Student: How can a small helical binder cover greasy side chains on the HTH-type transcriptional regulator SinR while accommodating the charged and polar groups beside them?

The target sequence is: MIGDVLKKTRAIYGYKATEMSSMLGISNSYLSEIENNKKQPSLELLQRYSEILGVRLSSLILLSENLEDATKRNKSQEFIKKMMLGLINSMSKDKGAFDESE

The starting minibinder is: SELEEQLAALYALLKFLQKLMKKIKKKIAALEKFPGNKKAEKEKEQGIRSYELAEDLEIIIRAAIKRVKKEIAASQ

Predicted structure:
Amino acid sequence: MIGDVLKKTRAIYGYKATEMSSMLGISNSYLSEIENNKKQPSLELLQRYSEILGVRLSSLILLSENLEDATKRNKSQEFIKKMMLGLINSMSKDKGAFDESE
Amino acid sequence: SELEEQLAALYALLKFLQKLMKKIKKKIAALEKFPGNKKAEKEKEQGIRSYELAEDLEIIIRAAIKRVKKEIAASQ
């Protein structure tokens, strides 16, 4: 789900939820609902998220996809996607980066 | 230490990725020699997508390196 990818990637960058919600221009509770998959983010919000992280929106969407959909995928893209997911999961798991502290 | 080992692993990953990116770029350049060839144009498009994804992975790796360096500095 896209919320998990957003939360874990934020954790890698070390942004607190309050910092990210401030940069996005949304409430902390709304960000929490998005990151916990309780609400779907708009395309505009995802674009702002990607801009803050400095990555393409298409990369965030690709990471959130369950499985490649239709036709044959480029093996390099799948390899790089696996590297990204491995990094995100490894780094976010090692720290309590999900916790807010001020 | 565990943080220093993690940092070394991130730098190794970054170097590996940069070598992969160079390989992808060389493949794109080779495919440009066959304009109008539909197979070559499709492979070139896929290579460009791979390169763009790798660029974004590099950004994420560098963000992770920055965070780990900050944690090491805080522990000293």

Tutor: Burying hydrocarbon is generally favorable, but polar groups stripped of water need new partners. All structures and outcomes here are computed, not measured, with each mutation's effect inferred from the predicted interface.

Student: The first candidate makes Leu20Met/Ile59Met/Ala64Leu in the binder. Leu20 rests on target Phe79 and Ile80, Ile59 on target Gly54 and Val55, and Ala64 grazes target Ile12 and Met91. What happens?

Tutor: Predicted affinity falls sharply, and no reliable bound arrangement emerges. There are thus no new contacts to interpret, and no single mutation can be blamed.

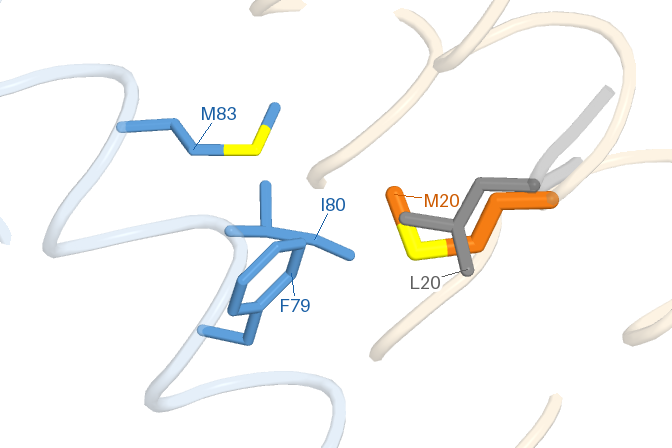
Leu20Met near target Phe79, Ile80 and Met83, with the old side chain gray, the new one orange and target residues blue. Only one of the repeated predictions is pictured each time, with dashes for its possible hydrogen bonds; only those that persist from model to model count as bonds in the text.

Student: What about Phe16Trp/Glu55Asp/Leu57Val? Phe16 touches target Phe79 and Met83, Glu55 forms a salt bridge with target Arg56, and Leu57 meets target Ile80, Met83 and Met84.

Tutor: Predicted binding is about the same, so the start remains the incumbent. Trp16 keeps the same partners, Asp55 loses the bridge, and Val57 meets target Leu63 and Ile80. That bridge may be dispensable, unless the other mutations compensate.

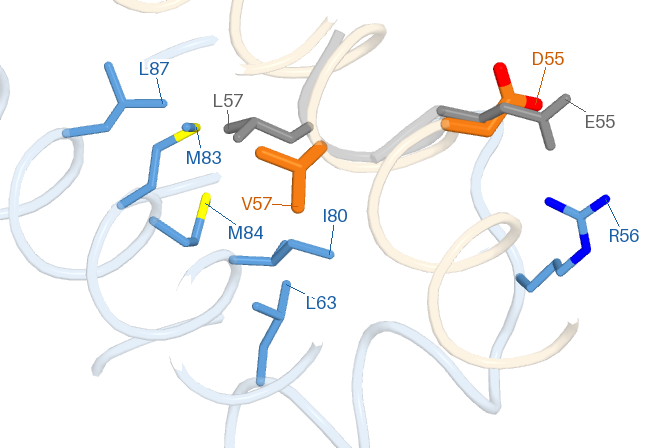
Leu57Val and Glu55Asp with target Arg56, Leu63, Ile80 and Met84.

Student: And Leu53Phe/Leu57Phe? Binder Leu53 lies among target Ser59, Leu62, Gln77, Ile80, Lys81 and Met84, a helical turn from binder Leu57.

Tutor: This candidate is predicted to bind more tightly and becomes the incumbent. Both rings keep the leucines' partners, while Phe53 adds target Leu63 and Phe57 adds target Leu87. Fuller hydrophobic coverage probably helps, though this pair cannot tell us which ring matters.

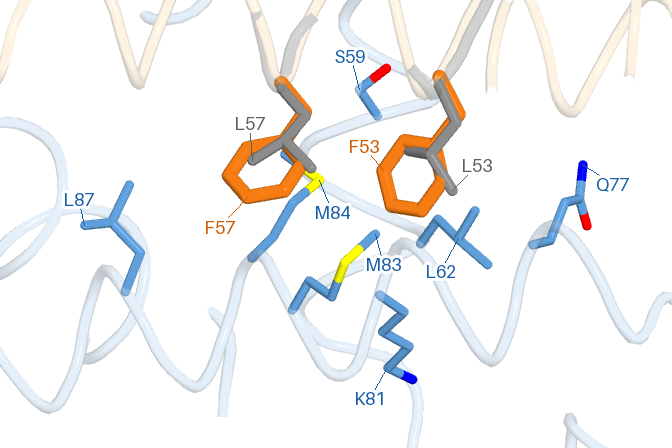
Leu53Phe/Leu57Phe with target Leu62, Met83, Met84 and Leu87.

Student: What does Phe53Leu/Ile59Thr do? Phe53 occupies that same pocket, and Ile59 now leans on target Val55.

Tutor: Predicted affinity hardly moves, and the incumbent stays. Binder Leu53 gives up target Leu63, while Thr59 still meets target Val55. Both positions appear to tolerate something smaller.

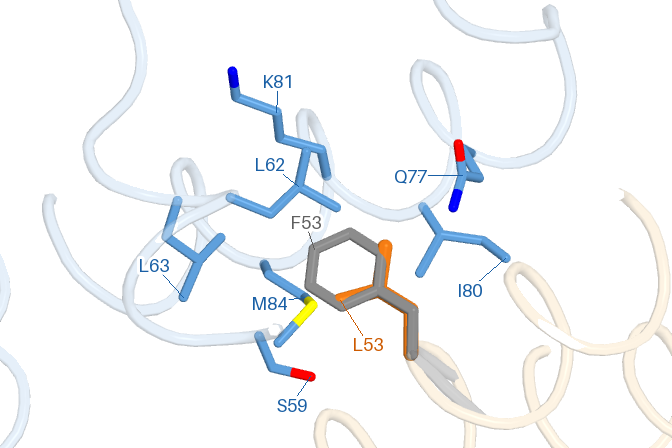
Phe53Leu among target Leu62, Leu63, Ile80 and Met84.

Student: Consider Asp56His/Ile59Leu. Both old residues touch target Val55. Asp56 also makes a salt bridge with target Arg56 and hydrogen bonds to its backbone and to target Ser59.

Tutor: Predicted binding is far weaker, with no dependable placement of the binder. Histidine is bulkier and lacks the negative charge, so it probably cannot sustain that network, although Leu59 may contribute.

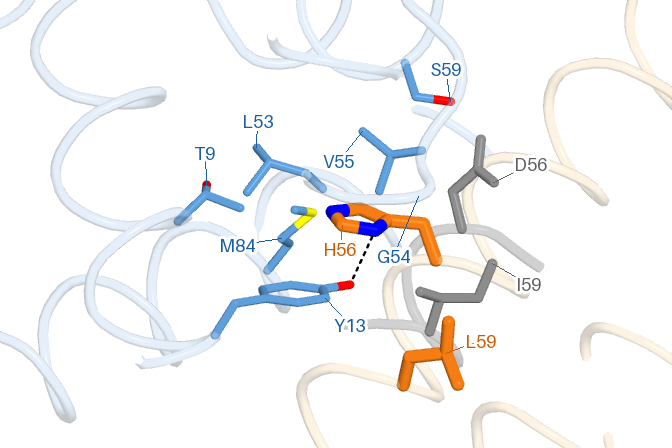
Asp56His/Ile59Leu near target Tyr13, Gly54, Val55 and Ser59.

Student: How does Phe16Met/Glu52Asp/Phe53Asn fare? Phe16 covers target Phe79 and Met83, Glu52 contacts target Arg56, with a backbone hydrogen bond, and Phe53 fills its pocket.

Tutor: It is predicted to diminish binding. Asp52 gains a salt bridge to target Arg56, but Met16 has no stable contact, and Asn53 only touches target Leu62 and hydrogen bonds to target Ser59. The polar gains seemingly fail to repay the lost hydrophobic packing.

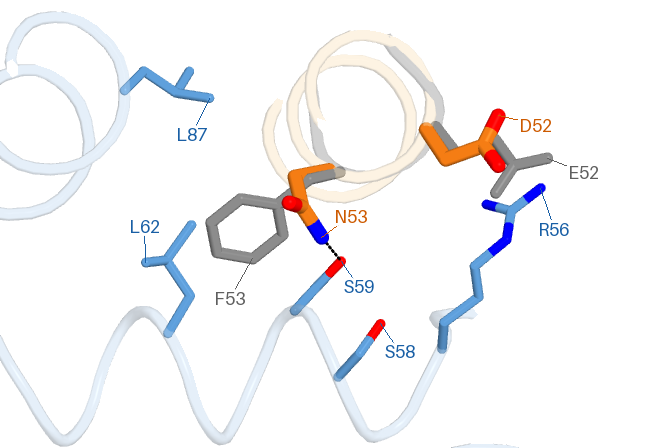
Phe53Asn and Glu52Asp near target Arg56, Ser59 and Leu62, with the old binder laid onto the new pose.

Student: What about Asp56Asn alone, at the contact with target Arg56 and Ser59?

Tutor: Predicted affinity drops steeply, and the complex has no trustworthy pose. Asparagine is nearly the same size but neutral, with a donor replacing one acceptor oxygen. This suggests that the carboxylate itself matters.

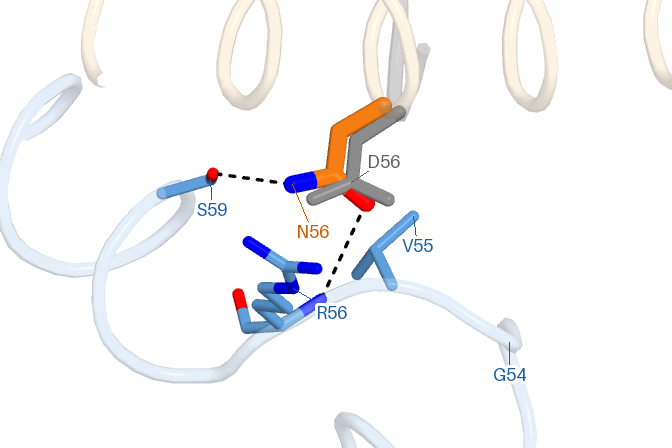
Asp56Asn beside target Gly54, Val55, Arg56 and Ser59.

Student: And Leu10Val/Ile59Leu? In the incumbent, Leu10 lies against target Met91 and Ile59 against target Val55.

Tutor: The candidate is predicted to bind more weakly. Val10 only brushes target Leu87, and Leu59 only skims target Tyr13, Gly54 and Val55. Both remain hydrophobic, so reach and branching are the likely issues.

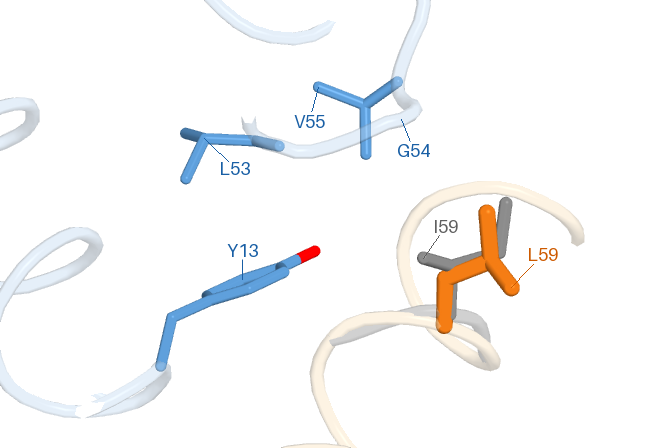
Ile59Leu beside target Tyr13, Gly54 and Val55.

Student: What comes of Gln6Lys/Arg67Leu/Glu71Gln? Gln6 grazes target Met91 and Asp94, and Glu71 grazes target Lys95. Arg67 touches target Ile12 and hydrogen bonds to the backbone of target Ala11.

Tutor: Predicted affinity rises, making this the incumbent. Lys6 forms a salt bridge with target Asp94, Leu67 keeps target Ile12 without the hydrogen bond, and Gln71 stays peripheral. The charge pair or the nonpolar partner for target Ile12 could explain the gain, but neither is isolated.

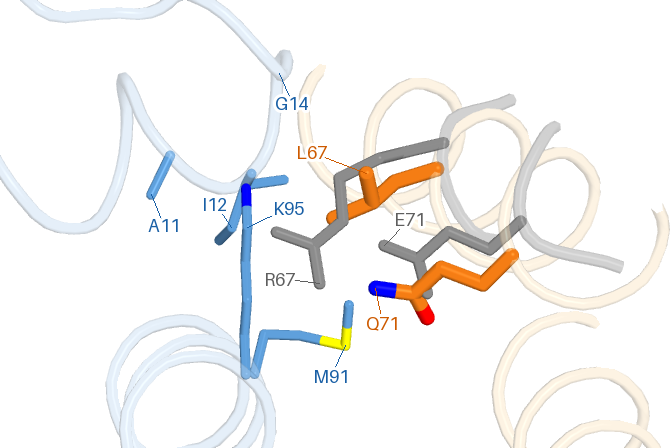
Arg67Leu and Glu71Gln with target Ala11, Ile12 and Lys95.

Student: Take Asp56Gln/Ile60Glu/Leu67Glu. Asp56 holds its polar network, Ile60 touches target Ile12 and Tyr13, and Leu67 also meets target Ile12.

Tutor: These mutations are predicted to diminish binding greatly, leaving no credible docked structure. They remove the carboxylate at 56 and put charges against nonpolar surface, either of which could be costly.

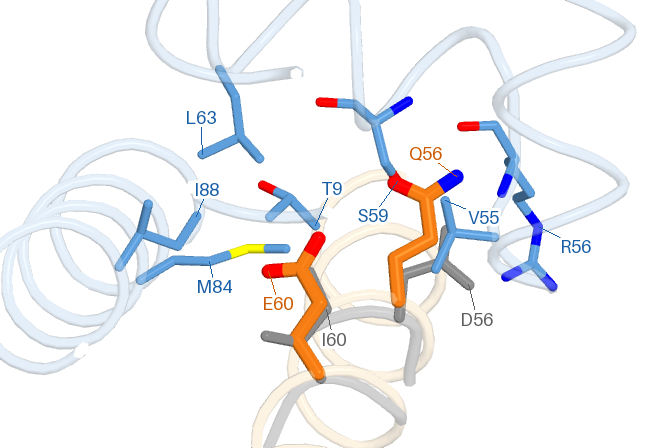
Ile60Glu and Asp56Gln near target Val55, Arg56, Ser59 and Met84, with the variant laid onto the earlier design's pose.

Student: What about Phe57Ile/Ile60Phe? Phe57 covers target Ile80, Met83, Met84 and Leu87, while Ile60 sits on target Ile12 and Tyr13.

Tutor: Predicted binding is essentially unchanged, so neither is kept. Ile57 meets target Leu63, Ile80 and Met84, and Phe60 spreads over target Thr9, Tyr13, Val55, Leu63 and Met84. A ring gained at 60 may offset the one lost at 57.

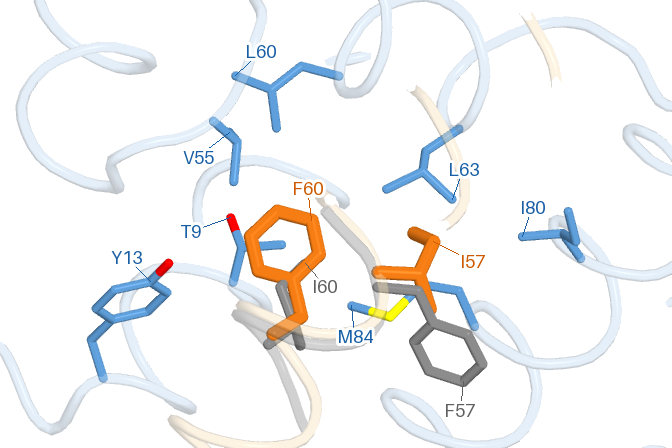
Phe57Ile/Ile60Phe with target Tyr13, Val55, Leu63, Ile80 and Met84.

Student: And Arg49Leu/Leu67Glu/Val68Phe? Arg49 and Val68 lightly touch target Gln77 and Met91, respectively, and Leu67 rests on target Ile12.

Tutor: Predicted affinity falls. Leu49 stays marginal and Phe68 settles on target Met91, but binder Ala64 loses that methionine, and Glu67 trades target Ile12 for Gly14. Losing nonpolar cover on that isoleucine is one plausible cause.

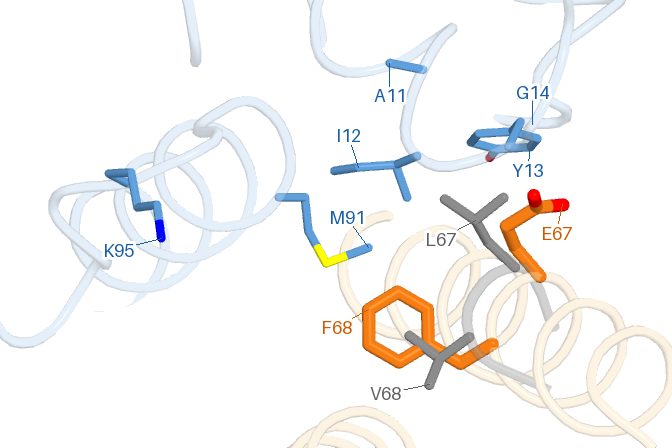
Leu67Glu and Val68Phe near target Ile12, Gly14 and Met91.

Student: How about Phe53Trp/Phe57Gln, where both old rings share target Ile80 and Met84?

Tutor: It is predicted to bind far more weakly. Trp53 loses target Leu63 and Met84, and Gln57 retains only target Met84. An amide probably suits this greasy patch poorly, and tryptophan may fit awkwardly.

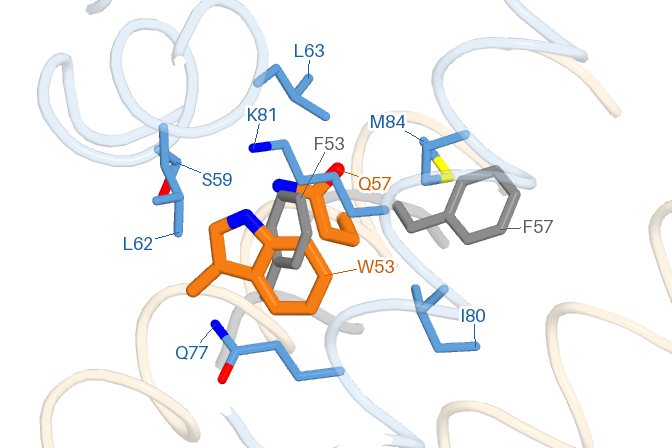
Phe53Trp/Phe57Gln among target Leu62, Leu63, Ile80 and Met84.

Student: What if those same rings change by Phe53Leu/Phe57Leu?

Tutor: Predicted binding is weaker. Binder Leu53 loses target Leu63 and Gln77, and Leu57 loses target Ile80 and Leu87. Two leucines may leave the patch underfilled.

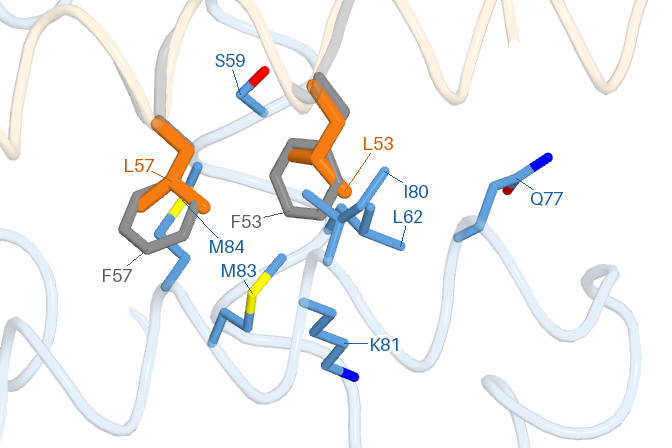
Phe53Leu/Phe57Leu with target Gln77, Ile80, Met83 and Met84.

Student: And Leu10Ile/Ala64Met/Leu67Val? Leu10 now grazes target Leu87, Ala64 meets target Met91, and Leu67 meets target Ile12.

Tutor: Predicted affinity falls a long way. Ile10 has no lasting contact, Val67 shifts to target Tyr13, and Met64 reaches target Ile12, Leu87 and Met91. Crowding at 64 is possible, but the contacts do not explain so large a loss.

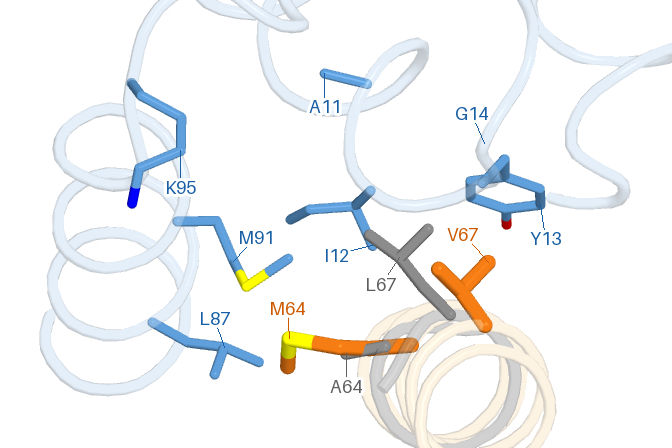
Leu67Val and Ala64Met near target Ile12, Tyr13, Leu87 and Met91.

Student: What does Ile59Thr do alone, at the contact with target Val55?

Tutor: Predicted binding holds about level, and the incumbent stays. Thr59 keeps that contact, perhaps because threonine branches close to the backbone, as isoleucine does.

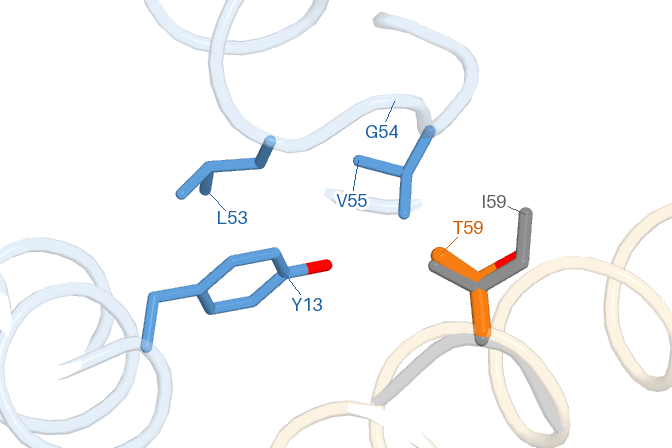
Ile59Thr beside target Tyr13, Gly54 and Val55.

Student: And Phe53Leu alone? The ring touches target Ser59, Leu62, Leu63, Gln77, Ile80, Lys81 and Met84.

Tutor: It is predicted to boost binding and is carried forward. Leucine gives up target Leu63 and Gln77, but binder Ser50 now lies against target Ser76 and Gln77, hydrogen bonding to the serine. The smaller residue may let the helix settle, although it brings no predicted gain alongside Ile59Thr in the earlier incumbent, so context seems to matter.

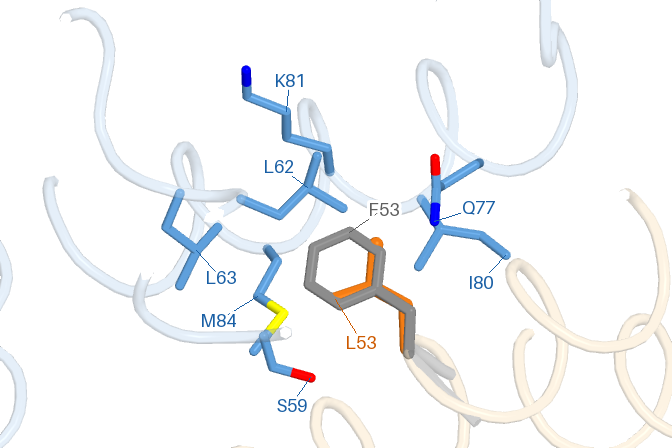
Phe53Leu with target Ser59, Leu62, Leu63, Gln77 and Met84.

Student: Which design is best overall?

Tutor: That candidate, which carries Gln6Lys/Leu57Phe/Arg67Leu/Glu71Gln and is predicted to bind far more tightly than the start. Its sequence is: SELEEKLAALYALLKFLQKLMKKIKKKIAALEKFPGNKKAEKEKEQGIRSYELAEDFEIIIRAAIKLVKKQIAASQ

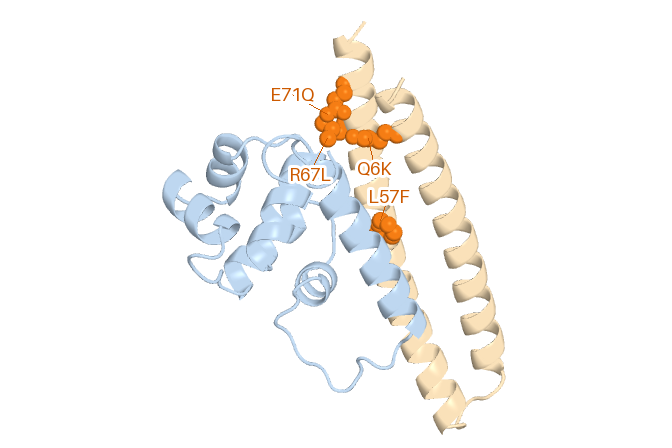
The final complex, with the target pale blue, the binder pale orange and side chains that differ from the start as orange spheres.

Student: So what does SinR want from a binder?

Tutor: The predictions favor a polar anchor flanked by hydrophobic packing, mostly on the binder's second helix. The anchor is Asp56, facing target Arg56 and Ser59. At 57 they favor phenylalanine against target Met83, Met84 and Leu87: the final design and the Phe53Leu/Phe57Leu candidate differ only there, and the ring comes out ahead. Position 53 suits leucine or phenylalanine, with leucine preferred in the final setting.

Around that core, the favored designs keep nonpolar Phe16, Leu20 and Ile60, and position 59 accepts isoleucine or threonine. A small Ala64, Leu67 against target Ile12 and Lys6 near target Asp94 have support only from grouped mutations. The predictions argue most clearly against replacing Asp56 and, more tentatively, against polar residues at 53 or 57, acids at 60 or 67, and bulk at 64.